Student: What is the target, and where does the binder sit on it?

Tutor: It is a bacterial UPF0033 domain-containing protein. The binder, an antibody Fv, is modelled against a patch of strands and the neighbouring helices and loops. Every structure and every change in binding here is computed from predicted interfaces, not measured.

Student: The target sequence is: MSHGNTRATPSNQSDQVDVATTPAKTLDLRGTPCPINFVRTKLTLDQMPTGTVLEVWLDPGEPIEQVPDSLSMEGYLLQSLEECAGYFVLRVSHPTSMPA

The starting design is: VH: QVQLVQSGAEVKKPGASVKVSCKASGYTFTDYYIHWVRQAPGQGLEWMGYIFPKSGSTKYNEKFKGKATMTSDTSASTAYMELSSLRSDDTAVYYCARPGDSSWAFAYWGQGTTVTVSS VL: DIVMTQSPSTLSASVGDRVTITCKASQSVFKRLAWYQQKPGKAPKLLISDASTLQSGVPSRFSGSGSGTEFTLTISSLQPDDFATYFCQQTYLLPQTFGQGTKLEIK

This is the structural model for those sequences.
């Protein structure tokens, strides 16, 4: 039984040059208020290998108005931000351009 | 001092491919994204995509997906961009660029590689 | 994609003039805005990051301001070396996008 289209399957082999869009991890923060949603996102990113992508699910309203801005202010790379049915999907990478 | 040195100018016929190199020095190559930016003659700047050499991860501007392929050789501290199925409107200067230490703005640029596609 | 629109497209000015170039974003980019200078045959040079942070080695006559959707680059007293093309860039969200450029010419 081969499904080829599951989220865990690398989905881009047949027509891709864009390997980076496959997130290493997904964090569902719907129902999580600010600033806790931002803190959880940052903590998760800080534990991930540099250059990998975290996918975060955020509610409309204050979460989407605040979390992307706060991450951008802290130097994280915002890969994409897409609206889905009733929530938003943010993809973000660890900030690796800053040596100590 | 951070330096990005690109391969020399190329003249190609339509349908050919070209591979542009960008050799990095003065920093830890695998710790920074390398971006590619195109500038057609007399035109503005277009972001084409990036590679992160540590992981090999890439992201392409949708406009260049299927046209450009970005790779790197970490042992040579060199990033590459290959353009396939060249057309006359691929004539441009192609830059590699690296973000600075505190923002995603491009603090360091290669000197540019002119690719001319003509019959 | 976030569209960046610069005005004016061409600006004629004299040495000593105060020059202002504007950049509008199609949606908020907060303060994630960079300015570049480019001379013919050369790579762009980063002048300002994060709307107002002047890069090392850039003369203090250059300054940037703005947030959200509207940004300005100001040259307080134009020097001969400043005749070039200027680009803004949003650095907030991929794909990163540039304004179409403002060519600053000697009058």
């Amino acid at each position: 039984m081969s499904h080829g289209n599951t989220r865990a399957t690398p989905s881009n082999q047949s027509d891709q040059v864009d390997v980076a869009t496959t997130p290493a991890k997904t964090l569902d923060l719907r129902g999580t208020p600010c600033p806790i949603n931002f803190v959880r996102t940052k903590l998760t990113l800080d534990q991930m290998p540099t250059g990998t992508v975290l996918e975060v699910w955020l509610d409309p309203g204050e979460p989407i108005e605040q979390v992307p801005d706060s991450l951008s202010m802290e130097g994280y790379l915002l890969q994409s931000l897409e609206e889905c049915a009733g929530y938003f999907v943010l993809r973000v990478s660890h900030p690796t351009s800053m040596p100590a | 001092q951070v330096q990005l040195v690109q391969s020399g100018a190329e003249v190609k016929k339509p349908g050919a491919s070209v591979k542009v190199s960008c050799k990095a020095s003065g920093y830890t190559f695998t710790d920074y994204y390398i971006h590619w930016v195109r500038q057609a003659p007399g035109q503005g700047l277009e972001w084409m995509g990036y590679i992160f050499p540590k992981s090999g991860s890439t992201k392409y501007n949708e406009k260049f997906k299927g046209k450009a392929t970005m790779t790197s050789d970490t042992s040579a501290s060199t990033a590459y961009m290959e353009l396939s199925s060249l057309r006359s409107d691929d004539t441009a200067v192609y830059y590699c660029a690296r973000p600075g230490d505190s923002s995603w703005a491009f603090a360091y640029w290669g000197q540019g590689t002119t690719v001319t596609v003509s019959s | 994609d976030i569209v960046m629109t610069q005005s004016p497209s061409t600006l004629s000015a004299s040495v000593g003039d105060r020059v202002t170039i504007t950049c509008k974003a199609s949606q908020s980019v907060f303060k994630r805005l960079a300015w570049y200078q480019q001379k013919p045959g050369k790579a762009p040079k980063l002048l300002i990051s994060d709307a107002s942070t002047l890069q090392s080695g850039v003369p203090s006559r250059f300054s940037g301001s703005g947030s959200g959707t509207e940004f300005t680059l100001t040259i307080s007293s134009l020097q001969p070396d400043d005749f070039a093309t200027y680009f803004c860039q949003q650095t907030y969200l991929l794909p990163q996008t540039f304004g179409q450029g403002t060519k600053l010419e000697i009058k």

How do we name residues?

Tutor: H: and L: mark the binder's heavy and light chains, and target residues have no prefix. Numbering is sequential along each chain.

Student: Round one pairs H:F52Y with H:S55I in CDR-H2. How does it fare?

Tutor: It ranks far higher than the start and becomes the running best. H:F52 lies against T50, G51 and T96, while H:S55 has no lasting contact. Afterwards, tyrosine and isoleucine both rest on G51. Glycine leaves its backbone accessible, so covering it with isoleucine may help, but neither mutation can be credited alone.

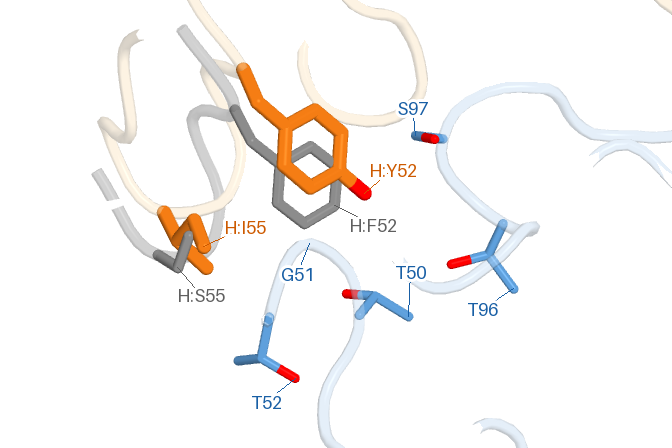
H:F52Y and H:S55I near T50, G51 and T96, with old side chains gray, new ones orange and target residues blue. In every panel, a dashed line is a polar contact in that particular model; the description keeps to bonds found in a majority of the models.

Student: What about L:R32Q in CDR-L1?

Tutor: It is predicted to be strongly deleterious. In the running best, the arginine forms a salt bridge with D69 and leans on S72 and M73. With glutamine, the binder cannot be placed reliably. The lost reach or charge could be responsible, and arginine stays.

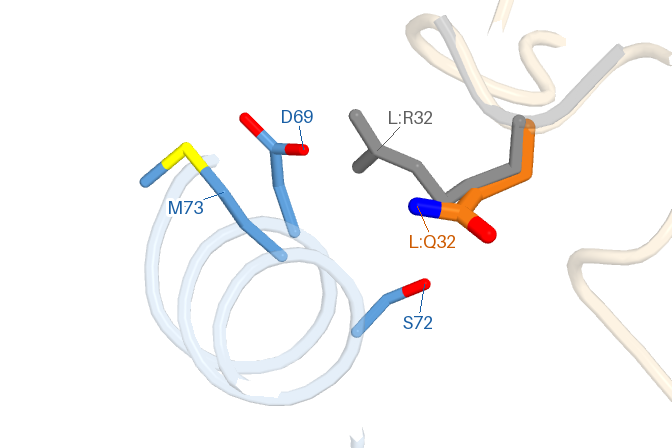
L:R32Q laid onto the earlier pose, beside D69, S72 and M73.

Student: And H:Y33N in CDR-H1 together with L:L93W in CDR-L3?

Tutor: That pair is a much poorer predicted binder and is dropped. H:Y33 normally touches L77, and L:L93 fits against L78, S80 and L81. The variant has no dependable pose. Both mutations alter side chains facing the same strand, so either could be at fault.

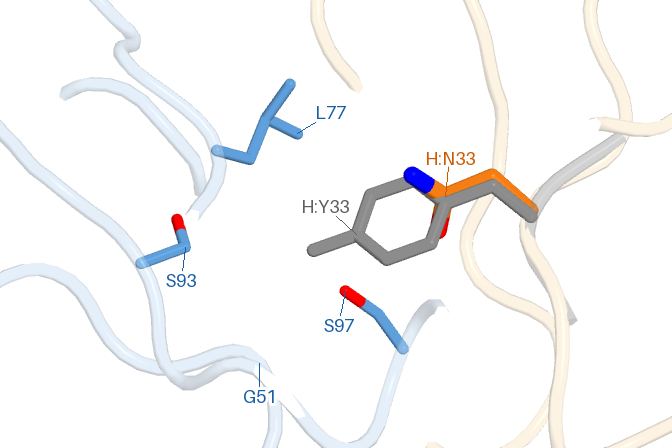
H:Y33N superimposed on the earlier pose, near G51, L77, S93 and S97.

Student: What does L:F30S do in CDR-L1?

Tutor: It ranks higher and is carried forward. Phenylalanine presses against D69, whereas serine only grazes it. Elsewhere, L:Y92 gains a hydrogen bond to D69, L:R32 gains one to the S72 backbone, and H:S57 meets A20. The L:R32 salt bridge and the L:Y92 contact with P68 disappear. Perhaps removing a bulky, greasy ring lets the charged D69 find a better arrangement.

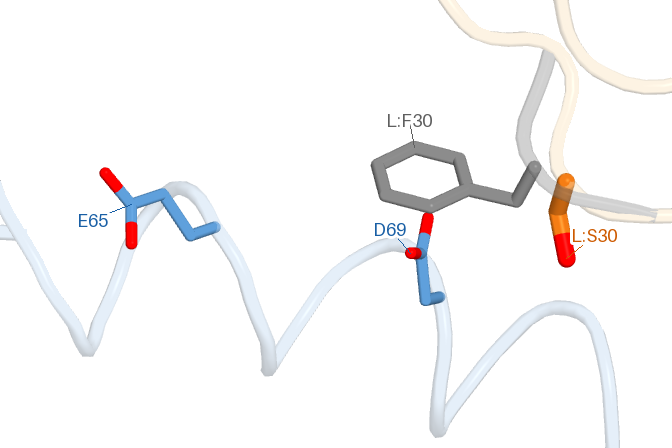
L:F30S beside E65 and D69.

Student: How does L:Y92V in CDR-L3 compare?

Tutor: By the score it is far inferior, so tyrosine remains. Besides its hydrogen bond, L:Y92 lies across D69, S72 and L78. Valine has neither the hydroxyl nor the broad ring, which may be why the model finds no convincing placement.

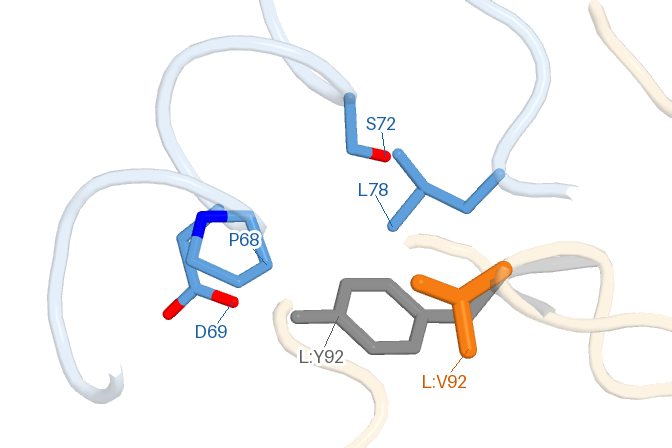
L:Y92V laid onto the earlier pose, with P68, D69, S72 and L78.

Student: What happens with H:D101M in CDR-H3?

Tutor: It ranks much lower and is discarded. Aspartate just brushes S97 and M98, and methionine makes no consistent contact. Such faint contacts do not explain so large a drop.

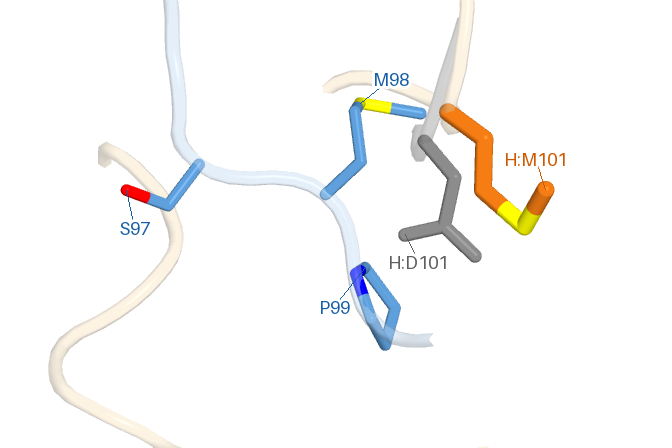
H:D101M near S97, M98 and P99.

Student: And L:L93W by itself?

Tutor: The model makes it much less likely to bind, so leucine stays. Tryptophan keeps the contacts with L78, S80 and L81 and adds P68 and L90. Touching more residues need not mean fitting better, and the rigid ring may be too bulky here. This mutation could account for round three, though that does not clear H:Y33N.

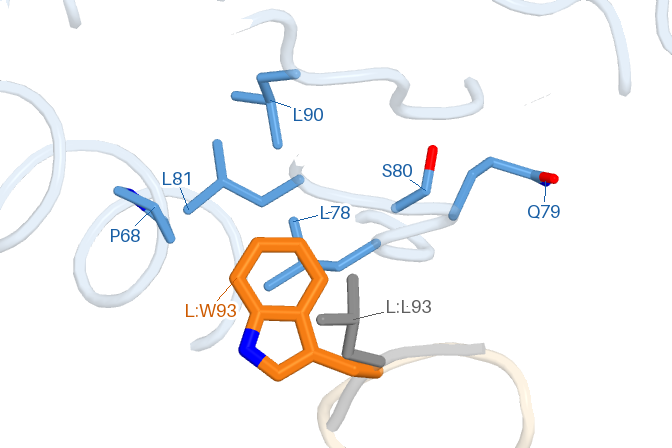
L:L93W among P68, L78, S80, L81 and L90.

Student: Round eight combines L:L93H and L:L94T. What is the result?

Tutor: A far poorer predicted binder, which is not kept. The two leucines cover the strand from L77 to L81, with L:L94 touching L77 and Q79 and making a backbone-to-backbone hydrogen bond with L78. The variant's pose is uncertain. More polar side chains probably suit this leucine-rich surface poorly, although their separate effects are unknown.

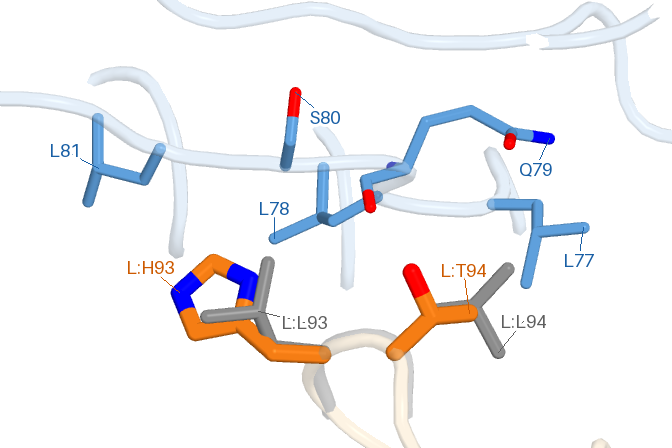
L:L93H and L:L94T overlaid on the earlier pose, along L77 to L81.

Student: What about H:Y33N with L:L94V?

Tutor: Together they rank far lower, and neither is retained. Valine preserves the leucine's contacts, including the backbone bond, but asparagine only skims L77 and T96 where tyrosine sits firmly on L77. The binder shifts, L:R32 picks up M73, and L:L93 loses L81. Thinner coverage of L77 is a plausible cause, to which both could contribute.

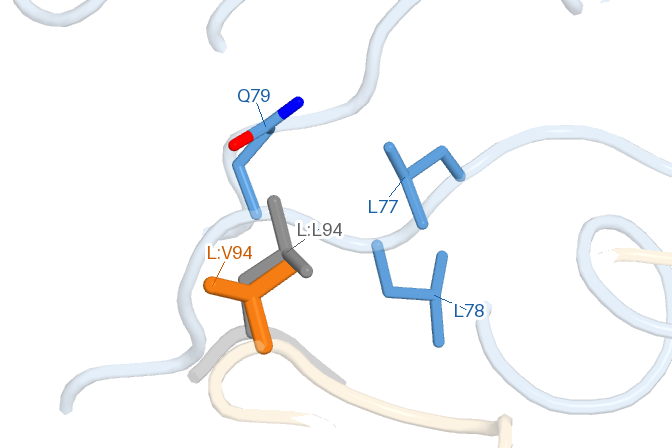
L:L94V, one of the paired mutations, beside L77, L78 and Q79.

Student: How does L:L94I do?

Tutor: It is inferior by the score, leaving the running best unchanged. Isoleucine still meets L77 and Q79 and bonds to the L78 backbone, but the pose moves and L:R32 loses its hydrogen bond to S72. Isoleucine branches closer to the backbone than leucine does, so shape seems to matter even at equal size.

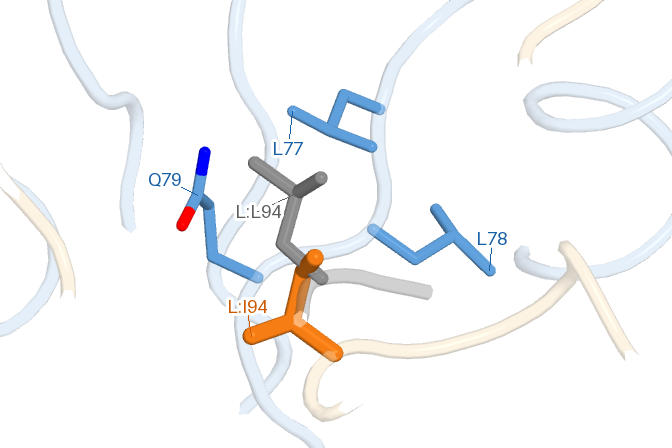
L:L94I against L77, L78 and Q79.

Student: And H:S103I in CDR-H3?

Tutor: That is predicted to be highly deleterious, so serine stays. Neither residue holds a stable contact with the target, yet the binder moves, parting H:S57 from A20 and L:L93 from L81. The effect may be indirect, through the loop's shape.

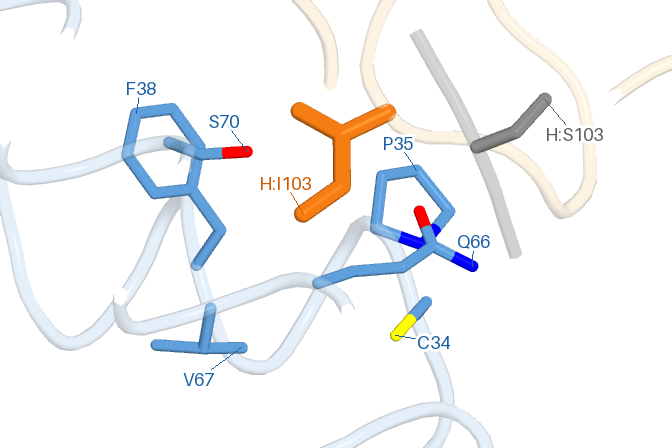
H:S103I, with the old binder laid onto the new pose, near C34, P35, F38, Q66, V67 and S70.

Student: What does L:S30K bring?

Tutor: It ranks far below the running best and is set aside. Serine scarcely reaches D69, and lysine yields no trustworthy pose, even though its charge might seem to suit aspartate. Since serine also outranks phenylalanine, this position appears to favor a small side chain.

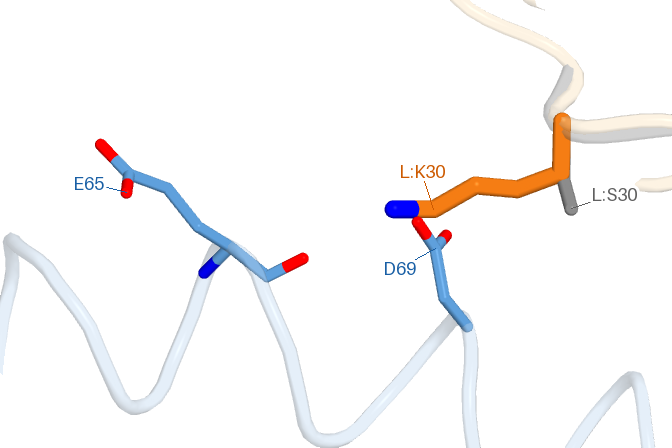
L:S30K placed on the earlier pose, near E65 and D69.

Student: How about H:S57R in CDR-H2?

Tutor: By the model it is far less likely to bind, and serine is kept. H:S57 nestles against V19 and A20, whereas the arginine variant cannot be positioned with confidence. A long, charged side chain may fit poorly against that small nonpolar patch.

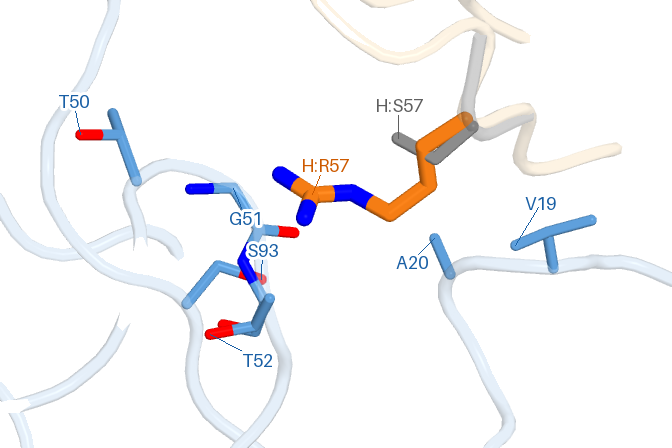
H:S57R overlaid on the earlier pose, near V19, A20 and T50 to T52.

Student: What comes of L:L94S?

Tutor: It is a much poorer predicted binder, so leucine stays. No reliable pose emerges. Serine could in principle make the same backbone bond to L78, which suggests that the leucine side chain's contact with L77 and Q79 matters in its own right.

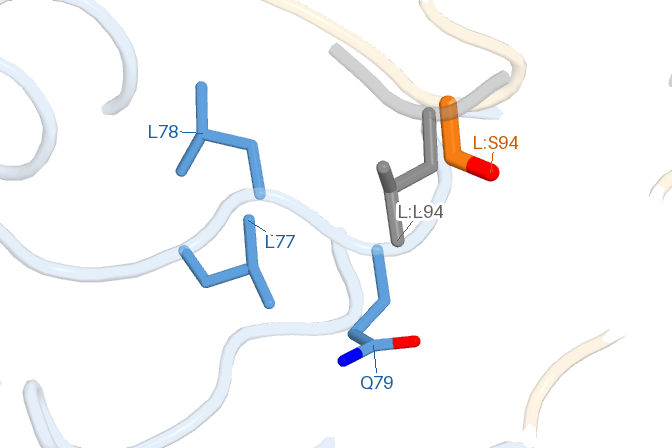
L:L94S laid onto the earlier pose, with L77, L78 and Q79.

Student: And L:Q96F in CDR-L3?

Tutor: It is predicted to be beneficial and joins the running best. Glutamine has no persistent target contact, while phenylalanine reaches L77. The ring probably extends the hydrophobic cover around that leucine, outweighing the loss of the hydrogen bond from L:R32 to the S72 backbone.

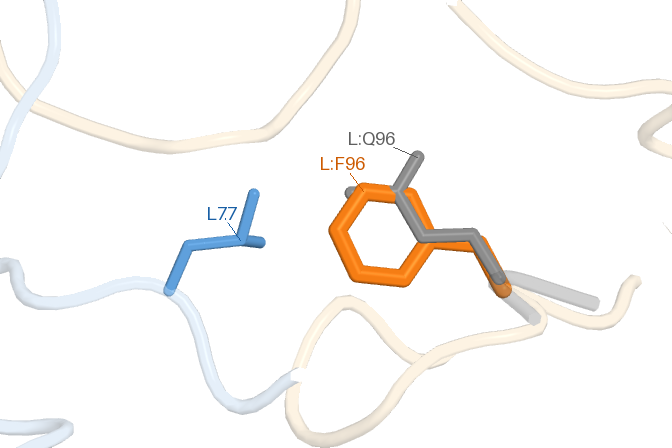
L:Q96F beside L77.

Student: How does L:L94V fare alone on that background?

Tutor: It ranks lower and is not adopted. Valine retains L77, Q79 and the backbone bond to L78, so the contacts do not explain the difference. As with isoleucine, early branching may fit less snugly. The drop is milder than in round nine, hinting that H:Y33N carries its own cost, though the backgrounds differ.

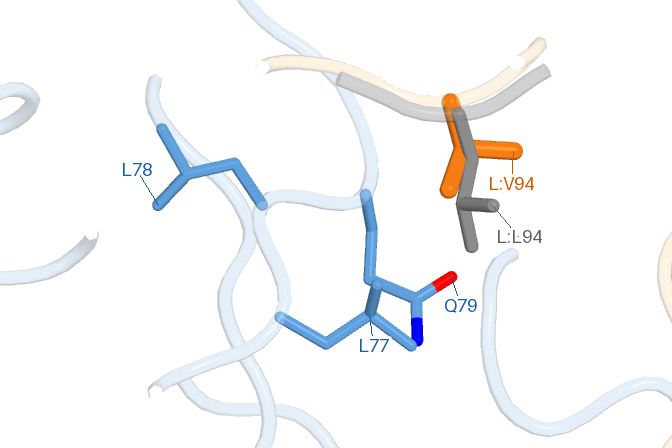
L:L94V against L77, L78 and Q79.

Student: Which design ranks highest overall?

Tutor: The one carrying H:F52Y, H:S55I, L:F30S and L:Q96F. It is a far better predicted binder than the start, with a confidently modelled interface. Its sequence is: VH: QVQLVQSGAEVKKPGASVKVSCKASGYTFTDYYIHWVRQAPGQGLEWMGYIYPKIGSTKYNEKFKGKATMTSDTSASTAYMELSSLRSDDTAVYYCARPGDSSWAFAYWGQGTTVTVSS VL: DIVMTQSPSTLSASVGDRVTITCKASQSVSKRLAWYQQKPGKAPKLLISDASTLQSGVPSRFSGSGSGTEFTLTISSLQPDDFATYFCQQTYLLPFTFGQGTKLEIK

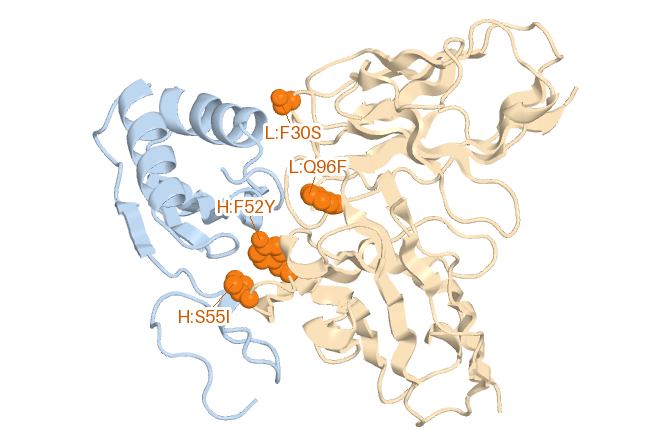
The whole final complex, with the target pale blue, the binder pale orange and side chains that differ from the start as orange spheres.

Student: So what does this target want from a binder?

Tutor: The predictions favor well-fitted hydrophobic cover along the strand from L77 to L81. Aromatic rings at H:Y33, H:Y50, H:W104 and L:F96 surround L77, and leucine is the best residue tried at L:L93 and L:L94. Hydrogen bonds accompany that cover: H:Y50 to Q79, H:K59 to the Q79 backbone, H:W104 to the G75 backbone, and L:L94 to L78 through both backbones.

On the helix, they favor L:Y92 bonding to D69, a long L:R32 reaching S72, and a small L:S30. On the loop side, they favor H:Y52 and H:I55 together over G51.

They disfavor tryptophan in place of L:L93, polar or beta-branched replacements for L:L94, and shortening L:R32 or L:Y92. The larger residues tried at L:S30, H:S57, H:D101 and H:S103 also rank lower, so a position with little target contact is not necessarily free to change.